# Reading the interface between a minibinder and RimI

The target surface covered by this binder consisted of two helices carrying both hydrophobic and charged side chains, an exposed β-strand edge, and the loops around them. It belongs to the ribosomal protein S18 acetylase RimI from Kaistiaceae.

Target sequence: MKLASMSTIDTTRLSIGDAHELAPLLAACAQERNRGAPRRPDEFYAELLLNDRTAEILGARLEGRLAGFAVFFDLPDMMNGRRIGQLNEMFVIQDSREQGVEKALLDAVAGEAAKRDWDNLRWLVPEKPPVARALAERFGHPGGWAAFSVAIR

Starting binder sequence: SNKPLSDRMVDQPKEFIAELEAKVASGKATDEDKEVLAALKEAASKPHPFDWKYYLLQGDGTGYQPMTMNL

Backbone model:
């Protein structure tokens, strides 16, 4: 490619029209996260996510090809009347890593944070192995809460 | 904040490896420090870019700790 020395990365909010492009990335993400075999076609899950009333998805395109995404929520902080952003997933397809897509996605999240007046960005890290928590503590802090879940089904 | 969000997050593993190596060399590293260092070095040794940027956003389904970054 004659322009291979330059990379163009564009970030946009994704919508239902992007489902075909998003589906393989969601599948790759689920595989890397060991989330078990899906029971439905990949596009079903992409459409489900893109039609969700609360989840919002940023996509990053490297040279026009969708290469990564971030899933976030814009939430009220009921305790102080402010807003927070919760980042639930960020994924870049393996072949596109370390080419600036990760930074572009984070910059796009920062742009949303500015537009929405978030005080904080919140996310969940596993307690084990300790590397994720230790790394997170270098730029964030525990929120003073523990996360618990109860199976409903 | 005086640094962009991306800058605050992207460079941490290299810096952290250097700090932990210094702790080991000085005899001050805890067992947890050594475990963390080994995990960071393992991730950094892979032929594709190590996926450290996603440790912070992904749980394995057991035990989570909410983390907060002031903006």
């Amino acid at each position: 490619m004659k322009l291979a020395s330059m990379s163009t990365i564009d970030t946009t909010r994704l919508s239902i029209g992007d489902a075909h492009e998003l589906a393989p990335l969601l599948a790759a993400c689920a595989q890397e996260r060991n989330r078990g075999a899906p029971r439905r076609p990949d596009e079903f899950y992409a459409e489900l996510l893109l039609n969700d009333r609360t989840a919002e998805i940023l996509g990053a395109r490297l040279e026009g090809r969708l290469a990564g995404f971030a899933v976030f929520f814009d939430l009220p902080d009921m305790m102080n009347g402010r807003r927070i952003g919760q980042l639930n997933e960020m994924f870049v397809i393996q072949d596109s890593r370390e080419q600036g897509v990760e930074k572009a996605l984070l910059d796009a999240v920062a742009g949303e944070a500015a537009k929405r007046d978030w005080d904080n960005l919140r996310w969940l890290v596993p307690e084990k192995p300790p590397v994720a928590r230790a790394l997170a503590e270098r730029f964030g802090h525990p929120g003073g809460w523990a996360a618990f879940s109860v199976a409903i089904r | 904040s005086n640094k962009p969000l991306s800058d605050r997050m992207v460079d941490q593993p290299k810096e952290f490896i250097a700090e932990l190596e210094a702790k080991v060399a000085s005899g001050k590293a805890t067992d947890e420090d050594k475990e963390v260092l080994a995990a960071l070095k393992e991730a950094a040794s892979k032929p594709h870019p190590f996926d450290w940027k996603y440790y912070l956003l992904q749980g394995d389904g057991t035990g989570y700790q909410p983390m907060t970054m002031n903006l």

The 71-residue minibinder laid three helices against this surface, and its C-terminal strand paired with the target strand running from L121 to P126. All structures and binding outcomes here were computed, not measured. Each trial mutated the working design, meaning the best binder up to that point, and was compared with it. Mutations always refer to the binder.

## Trial 1: E19P

Binder E19, in helix 1, formed a salt bridge with target R138. Of the working design and the E19P variant, the better predicted binder was the working design. The variant could not be placed reliably on the target. Proline removes the charge and lacks the backbone NH that a helix uses, so either effect may have contributed.

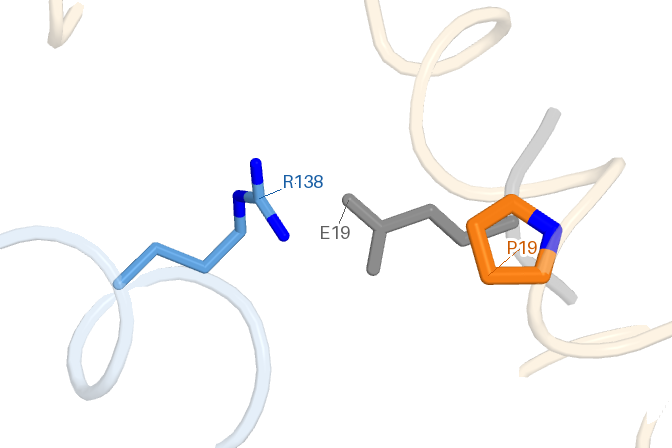
E19P beside target R138, with the old side chain in gray, the new one in orange and the target in blue. These views use one predicted model apiece and draw its polar contacts as dashes; the text follows the consensus of the predictions, so the two can differ.

## Trial 2: Q12E + Q58K + M69I

Q12 in helix 1 hydrogen-bonded to target R138, loop residue Q58 to target R33, and strand residue M69 lay against target W123 and F139. The variant was predicted to bind about as well as the working design and was set aside. E12 made a salt bridge with R138, K58 lost the bond to R33, and I69 kept methionine's contacts. A gain and a loss may have cancelled.

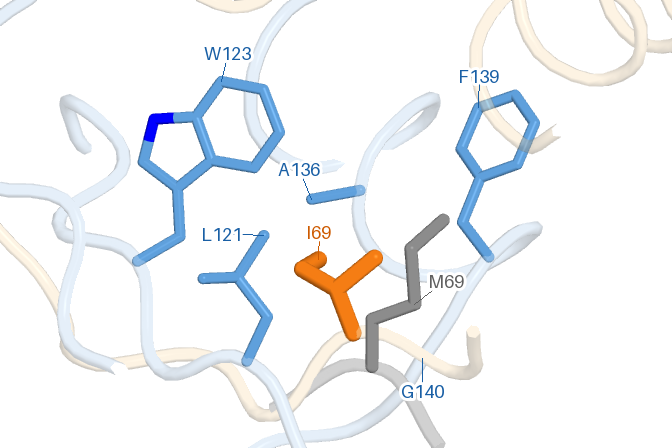
M69I among target L121, W123 and F139.

## Trial 3: K53L + T62D + M69I

K53 in helix 3 only grazed target M90 and E102, loop residue T62 had no lasting partner, and M69 touched target W123 and F139. In the variant, predicted binding was stronger, and all three mutations were carried forward. L53 met target L135, while positions 62 and 69 gained nothing. Leucine suits a hydrophobic neighbour better than lysine does, but its contribution was not isolated.

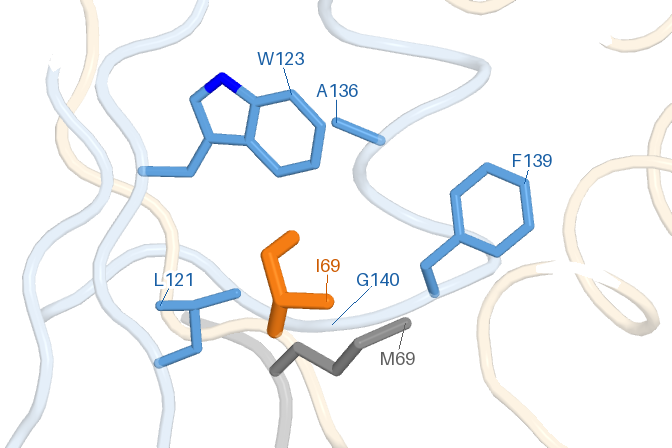
M69I with target L121, W123, A136 and F139.

## Trial 4: W52A

W52 in helix 3 rested on target E98 and hydrogen-bonded to it. The modeled complex suggested that W52A tightened binding, so it joined the working design. Alanine hardly reached E98, but binder K46 now formed a salt bridge there, and binder L5 and S6 gained contacts with target A110 and D107. Removing the bulky ring probably let the binder settle differently.

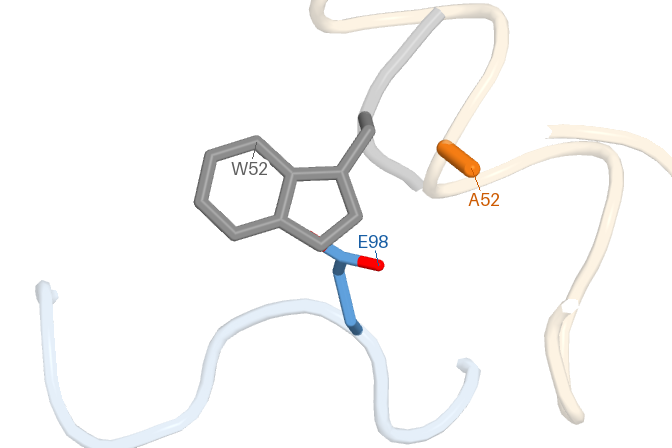
W52A next to target E98.

## Trial 5: F50G

F50 in helix 3 lay across target E102, K103 and L106. With F50G in place, the working design remained the better predicted binder. Glycine kept no consistent contact with the target. The ring had probably covered L106 and the nonpolar stems of the two charged residues, and glycine may also have destabilized the helix.

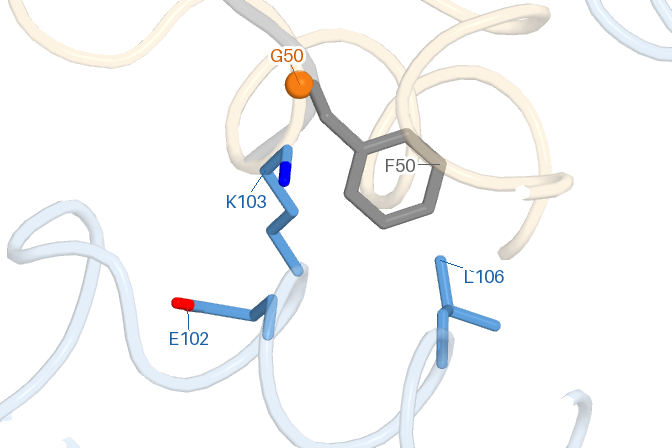
F50G facing target E102, K103 and L106.

## Trial 6: A52F

A52 sat at the limit of contact with target E98. A52F was a predicted regression from the working design. Phenylalanine merely brushed target L135, and the three contacts gained with W52A disappeared. With both aromatic residues ranking below alanine, this helix 3 position appeared to prefer a small side chain.

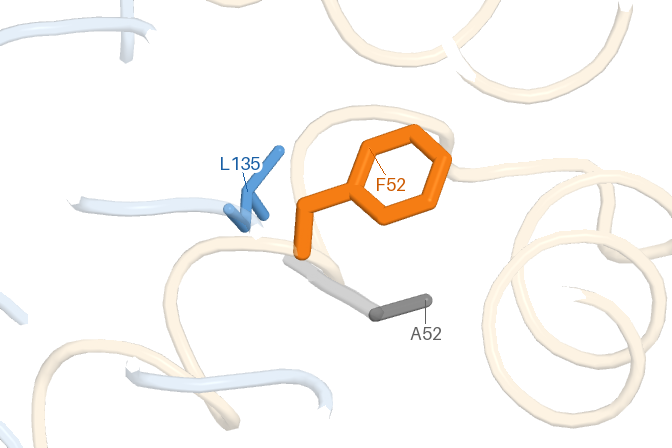
A52F near target L135, with the old binder superposed on the new pose.

## Trial 7: Y54V

Y54 in helix 3 touched target M90, E102 and W123 and hydrogen-bonded to the M90 backbone. Between Y54V and the working design, the prediction favored the working design. Valine kept all three neighbours but lost the hydrogen bond. It also fills less space and suits helices poorly, so the missing bond need not have been the cause.

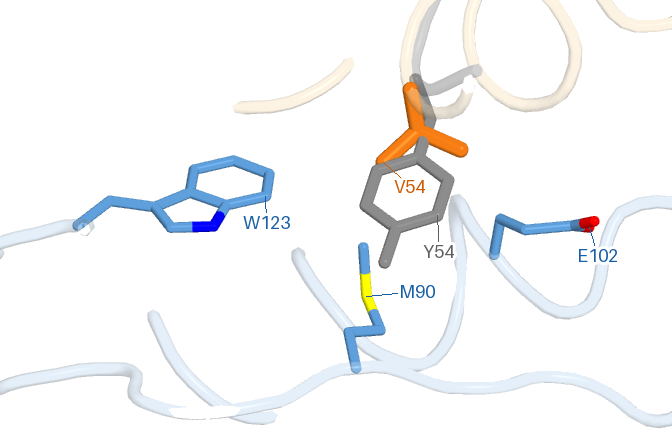
Y54V among target M90, E102 and W123.

## Trial 8: M9Y

M9 in helix 1 nestled against target W123 and F139. The M9Y variant was predicted to be a far weaker binder than the working design. Tyrosine touched the same two residues, so the contacts did not explain the drop. Possibly a rigid, polar-tipped ring fitted badly where flexible methionine could adapt.

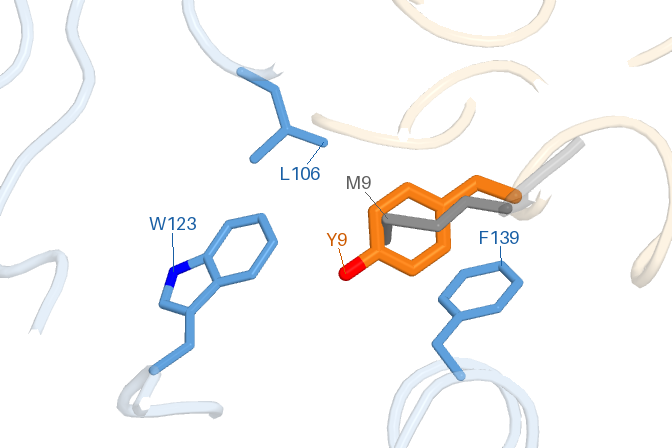
M9Y beside target L106, W123 and F139.

## Trial 9: N70L

N70, at the end of the binder strand, lightly touched target D119 and N120. In the N70L variant, computed binding was much weaker. The binder shifted, bringing L70 against target L48, L49 and D52. Binder M9 and Y54 left target W123, and binder G63 lost its backbone bond to target E127. An exposed leucine may have favored a competing placement at the expense of the main interface.

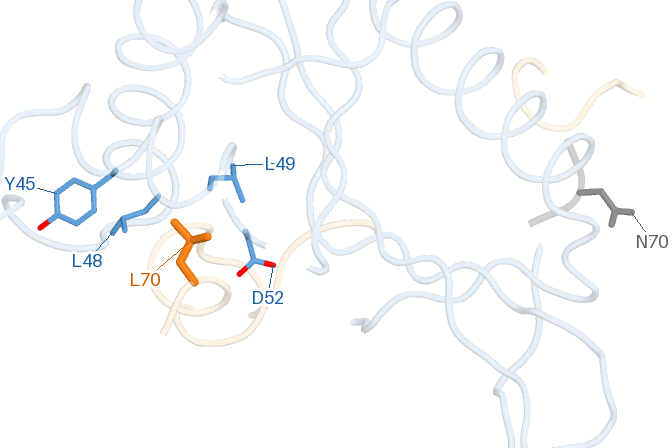
N70L near target Y45, L48, L49 and D52, with the old binder superposed on the new pose.

## Trial 10: P13M + M67I

P13 in helix 1 touched target F139, while M67 paired with the backbone of target W123 and contacted target V125, A136 and G140 through P142. The model suggested that the pair tightened binding, and both were kept. M13 scarcely reached F139, and I67 retained the pairing while leaning on W123, V125 and A136. Methionine suits helices better than proline, and β-branched isoleucine suits strands, so either could have helped.

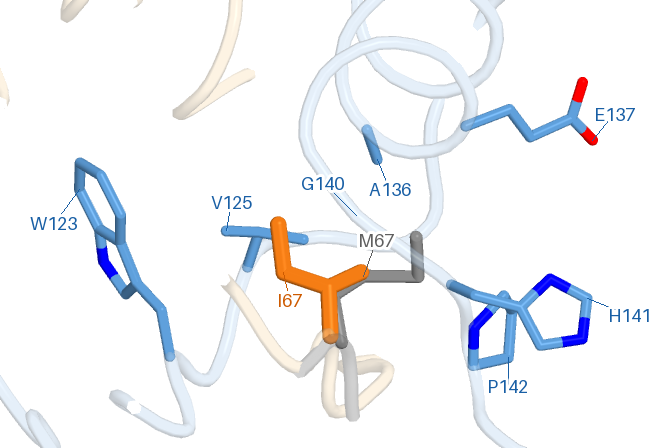
M67I among target W123, V125, A136 and H141.

## Trial 11: Q12W

Q12 in helix 1 now contacted only target F139. With Q12W, the working design was predicted to be outperformed, and the variant replaced it. Tryptophan kept the same partner, probably covering its aromatic ring with more nonpolar surface than glutamine could offer. Elsewhere, binder Y64 regained contact with target L124.

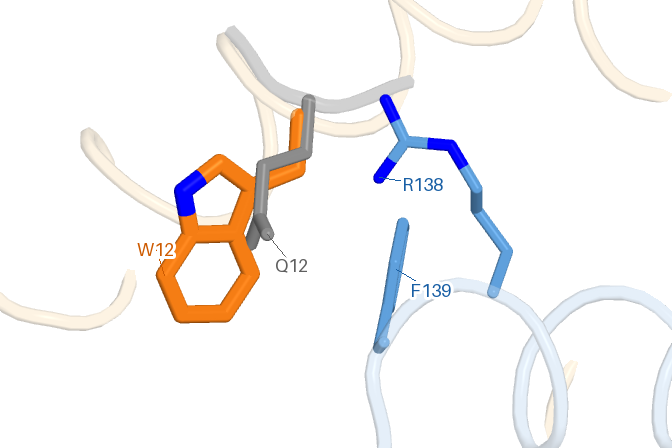
Q12W beside target R138 and F139.

## Trial 12: F50R

Binder F50 still spanned target E102, K103 and L106. F50R was a large predicted step down from the working design. Arginine touched only K103, which lost its hydrogen bond with binder S6 and its salt bridge with binder D7. Uncovering L106 while setting a positive charge beside lysine probably imposed two costs at once.

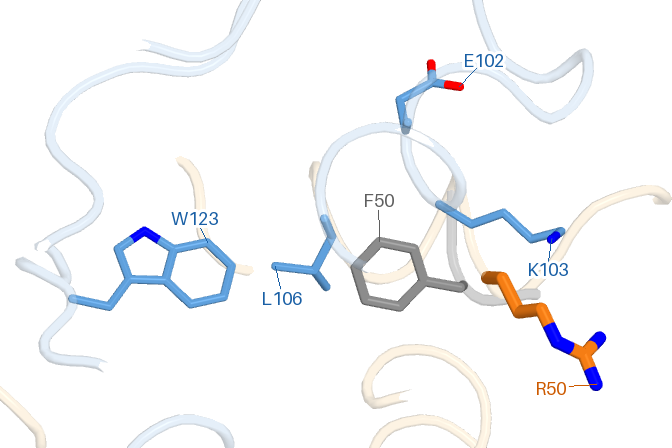
F50R with target E102, K103, L106 and W123.

## Trial 13: Y55F + Q65F + P66S

Y55 in helix 3 lay along target R97, E98 and E102, hydrogen-bonding to the last. In the strand, Q65 paired with target V125, and P66 touched target R122 and W145. Of the two designs, the working design was the better predicted binder. F65 added packing and S66 bonded to the W145 backbone, but F55 lost its hold on the target. Losing the tyrosine hydroxyl may have outweighed those gains, though it was not tested alone.

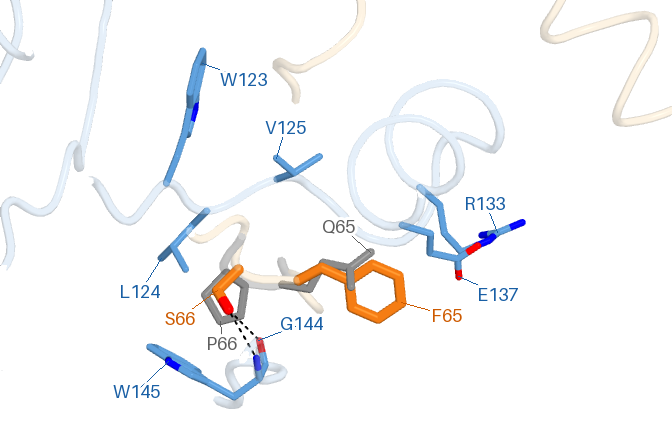
Q65F + P66S near target V125, R133 and W145.

## Trial 14: Y54F + D60S + P66S

Y54 bonded to the backbone of target M90, loop residue D60 skimmed target P129, and P66 touched target R122 and W145. The variant was essentially no different in predicted binding and was not adopted. F54 contacted target M90, E102 and W123, S60 had no stable partner, and S66 bonded to the W145 backbone. Taken with Y54V, this suggested that the ring mattered more than its hydroxyl, although the other mutations could have masked a loss.

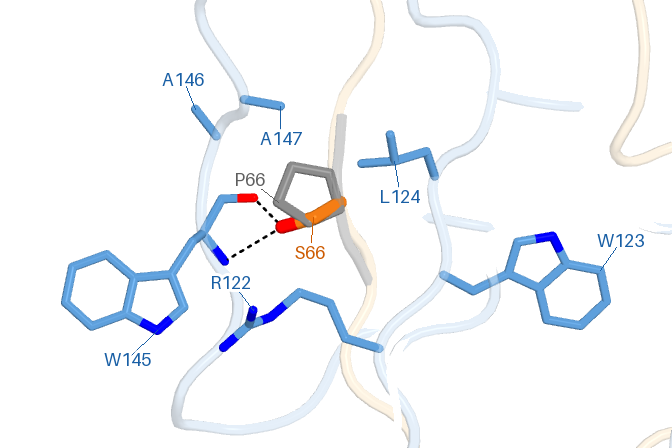
P66S beside target R122, L124 and W145.

## Trial 15: P66S + I69F + L71N

P66 touched target R122 and W145, I69 paired with target L121, and the terminal L71 covered target W118 through L121. In this variant, predicted binding was weaker than in the working design. S66 kept only R122, and F69 added target W123. N71 made backbone bonds to the target but packed against D119 alone. Lost hydrophobic cover at the terminus was a plausible, unisolated cause.

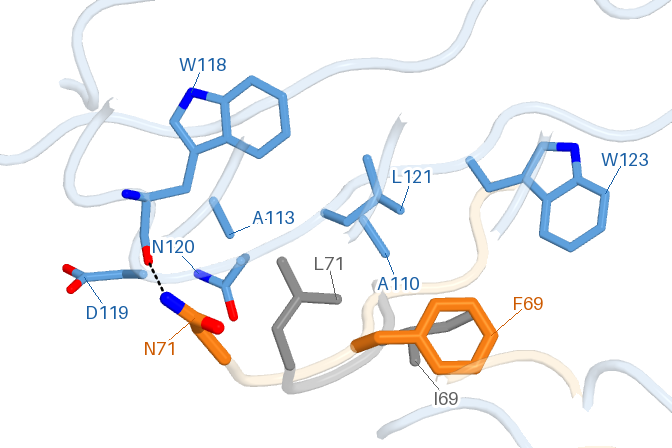
I69F + L71N with target W118, D119, L121 and W123.

## Trial 16: H48D + L71N

Loop residue H48 lay against target E98, Q99 and G100, and L71 against target W118 through L121. The modeled complex suggested that this pair greatly loosened binding. D48 stayed by E98 and Q99, placing two acids together, while N71 was left just grazing target D119. Both variants containing L71N fared worse, which cast suspicion on it, but charge repulsion may have contributed here.

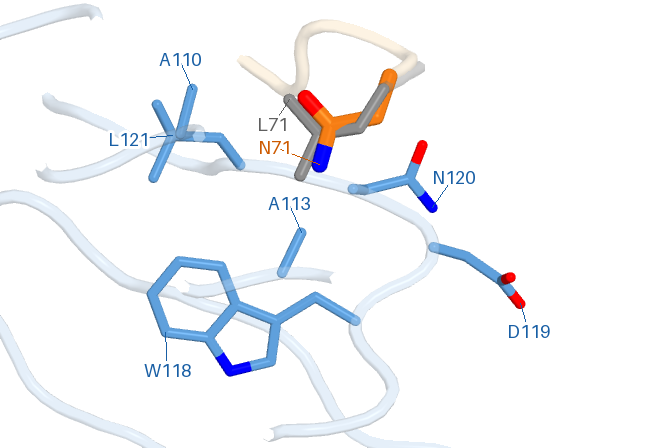
L71N beside target W118, D119, N120 and L121.

## Trial 17: F50E

This mutation again replaced the helix 3 ring covering target E102, K103 and L106. Against F50E, the working design was expected to remain the better binder. Glutamate touched only K103. Even a charge complementary to that lysine apparently could not replace hydrophobic packing, consistent with the glycine and arginine variants.

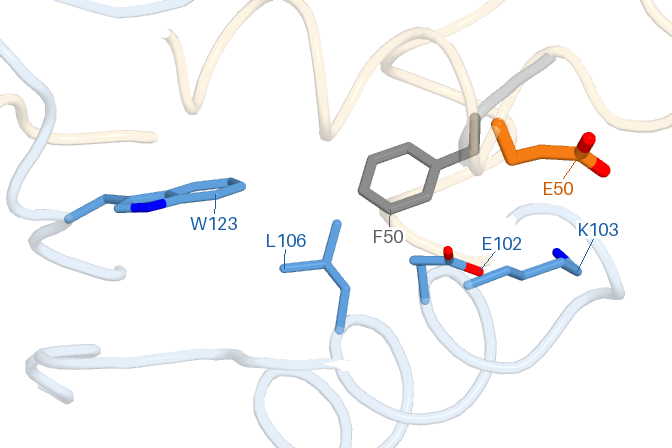
F50E facing target E102, K103 and L106.

## Trial 18: S6E

S6 in helix 1 hydrogen-bonded to target K103 and D107. S6E was a predicted regression from the working design. Glutamate touched both residues without those bonds, and binder L5 lost its backbone bond to D107. The longer, negative side chain was probably repelled by that nearby aspartate.

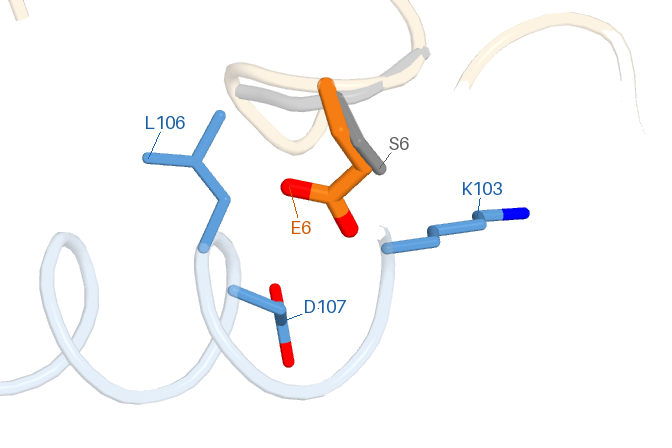
S6E beside target K103, L106 and D107.

## The final design

The best design came from trial 11 and carried Q12W + P13M + W52A + K53L + T62D + M67I + M69I. It was predicted to bind far better than the start, with a confidently modeled interface.

Final binder sequence: SNKPLSDRMVDWMKEFIAELEAKVASGKATDEDKEVLAALKEAASKPHPFDALYYLLQGDGDGYQPITINL

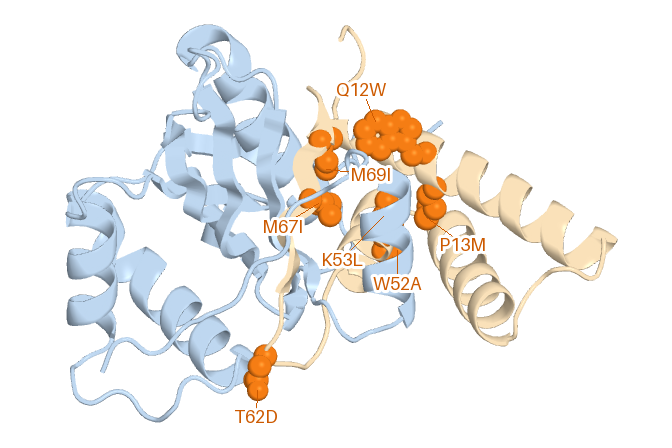
The final complex, with the target in pale blue, the binder in pale orange and side chains that differ from the start as orange spheres.

## What this target wants from a binder

The predictions favored hydrophobic cover over the target's nonpolar patches: phenylalanine at binder position 50 against target L106, flexible methionine at 9 against target W123, and tryptophan at 12 against target F139. They also favored an aromatic ring at 54 and a small residue at 52. Leucine at 53, facing target L135 and F139, fitted the hydrophobic pattern but was tested only in combination.

Along the target's strand edge, the favored design kept its backbone pairing, with isoleucines at 67 and 69 and leucine at 71, again on evidence from combined mutations. Among polar contacts, the predictions favored a short hydrogen-bonding residue at 6 for target K103 and D107, and possibly the Y55 hydroxyl for target E102 and the E19 charge for target R138.

They disfavored proline at 19, glycine or a charge at 50, aromatic bulk at 9 or 52, leucine at 70, and an acid at 6 or perhaps 48, where the target already presented a negative charge.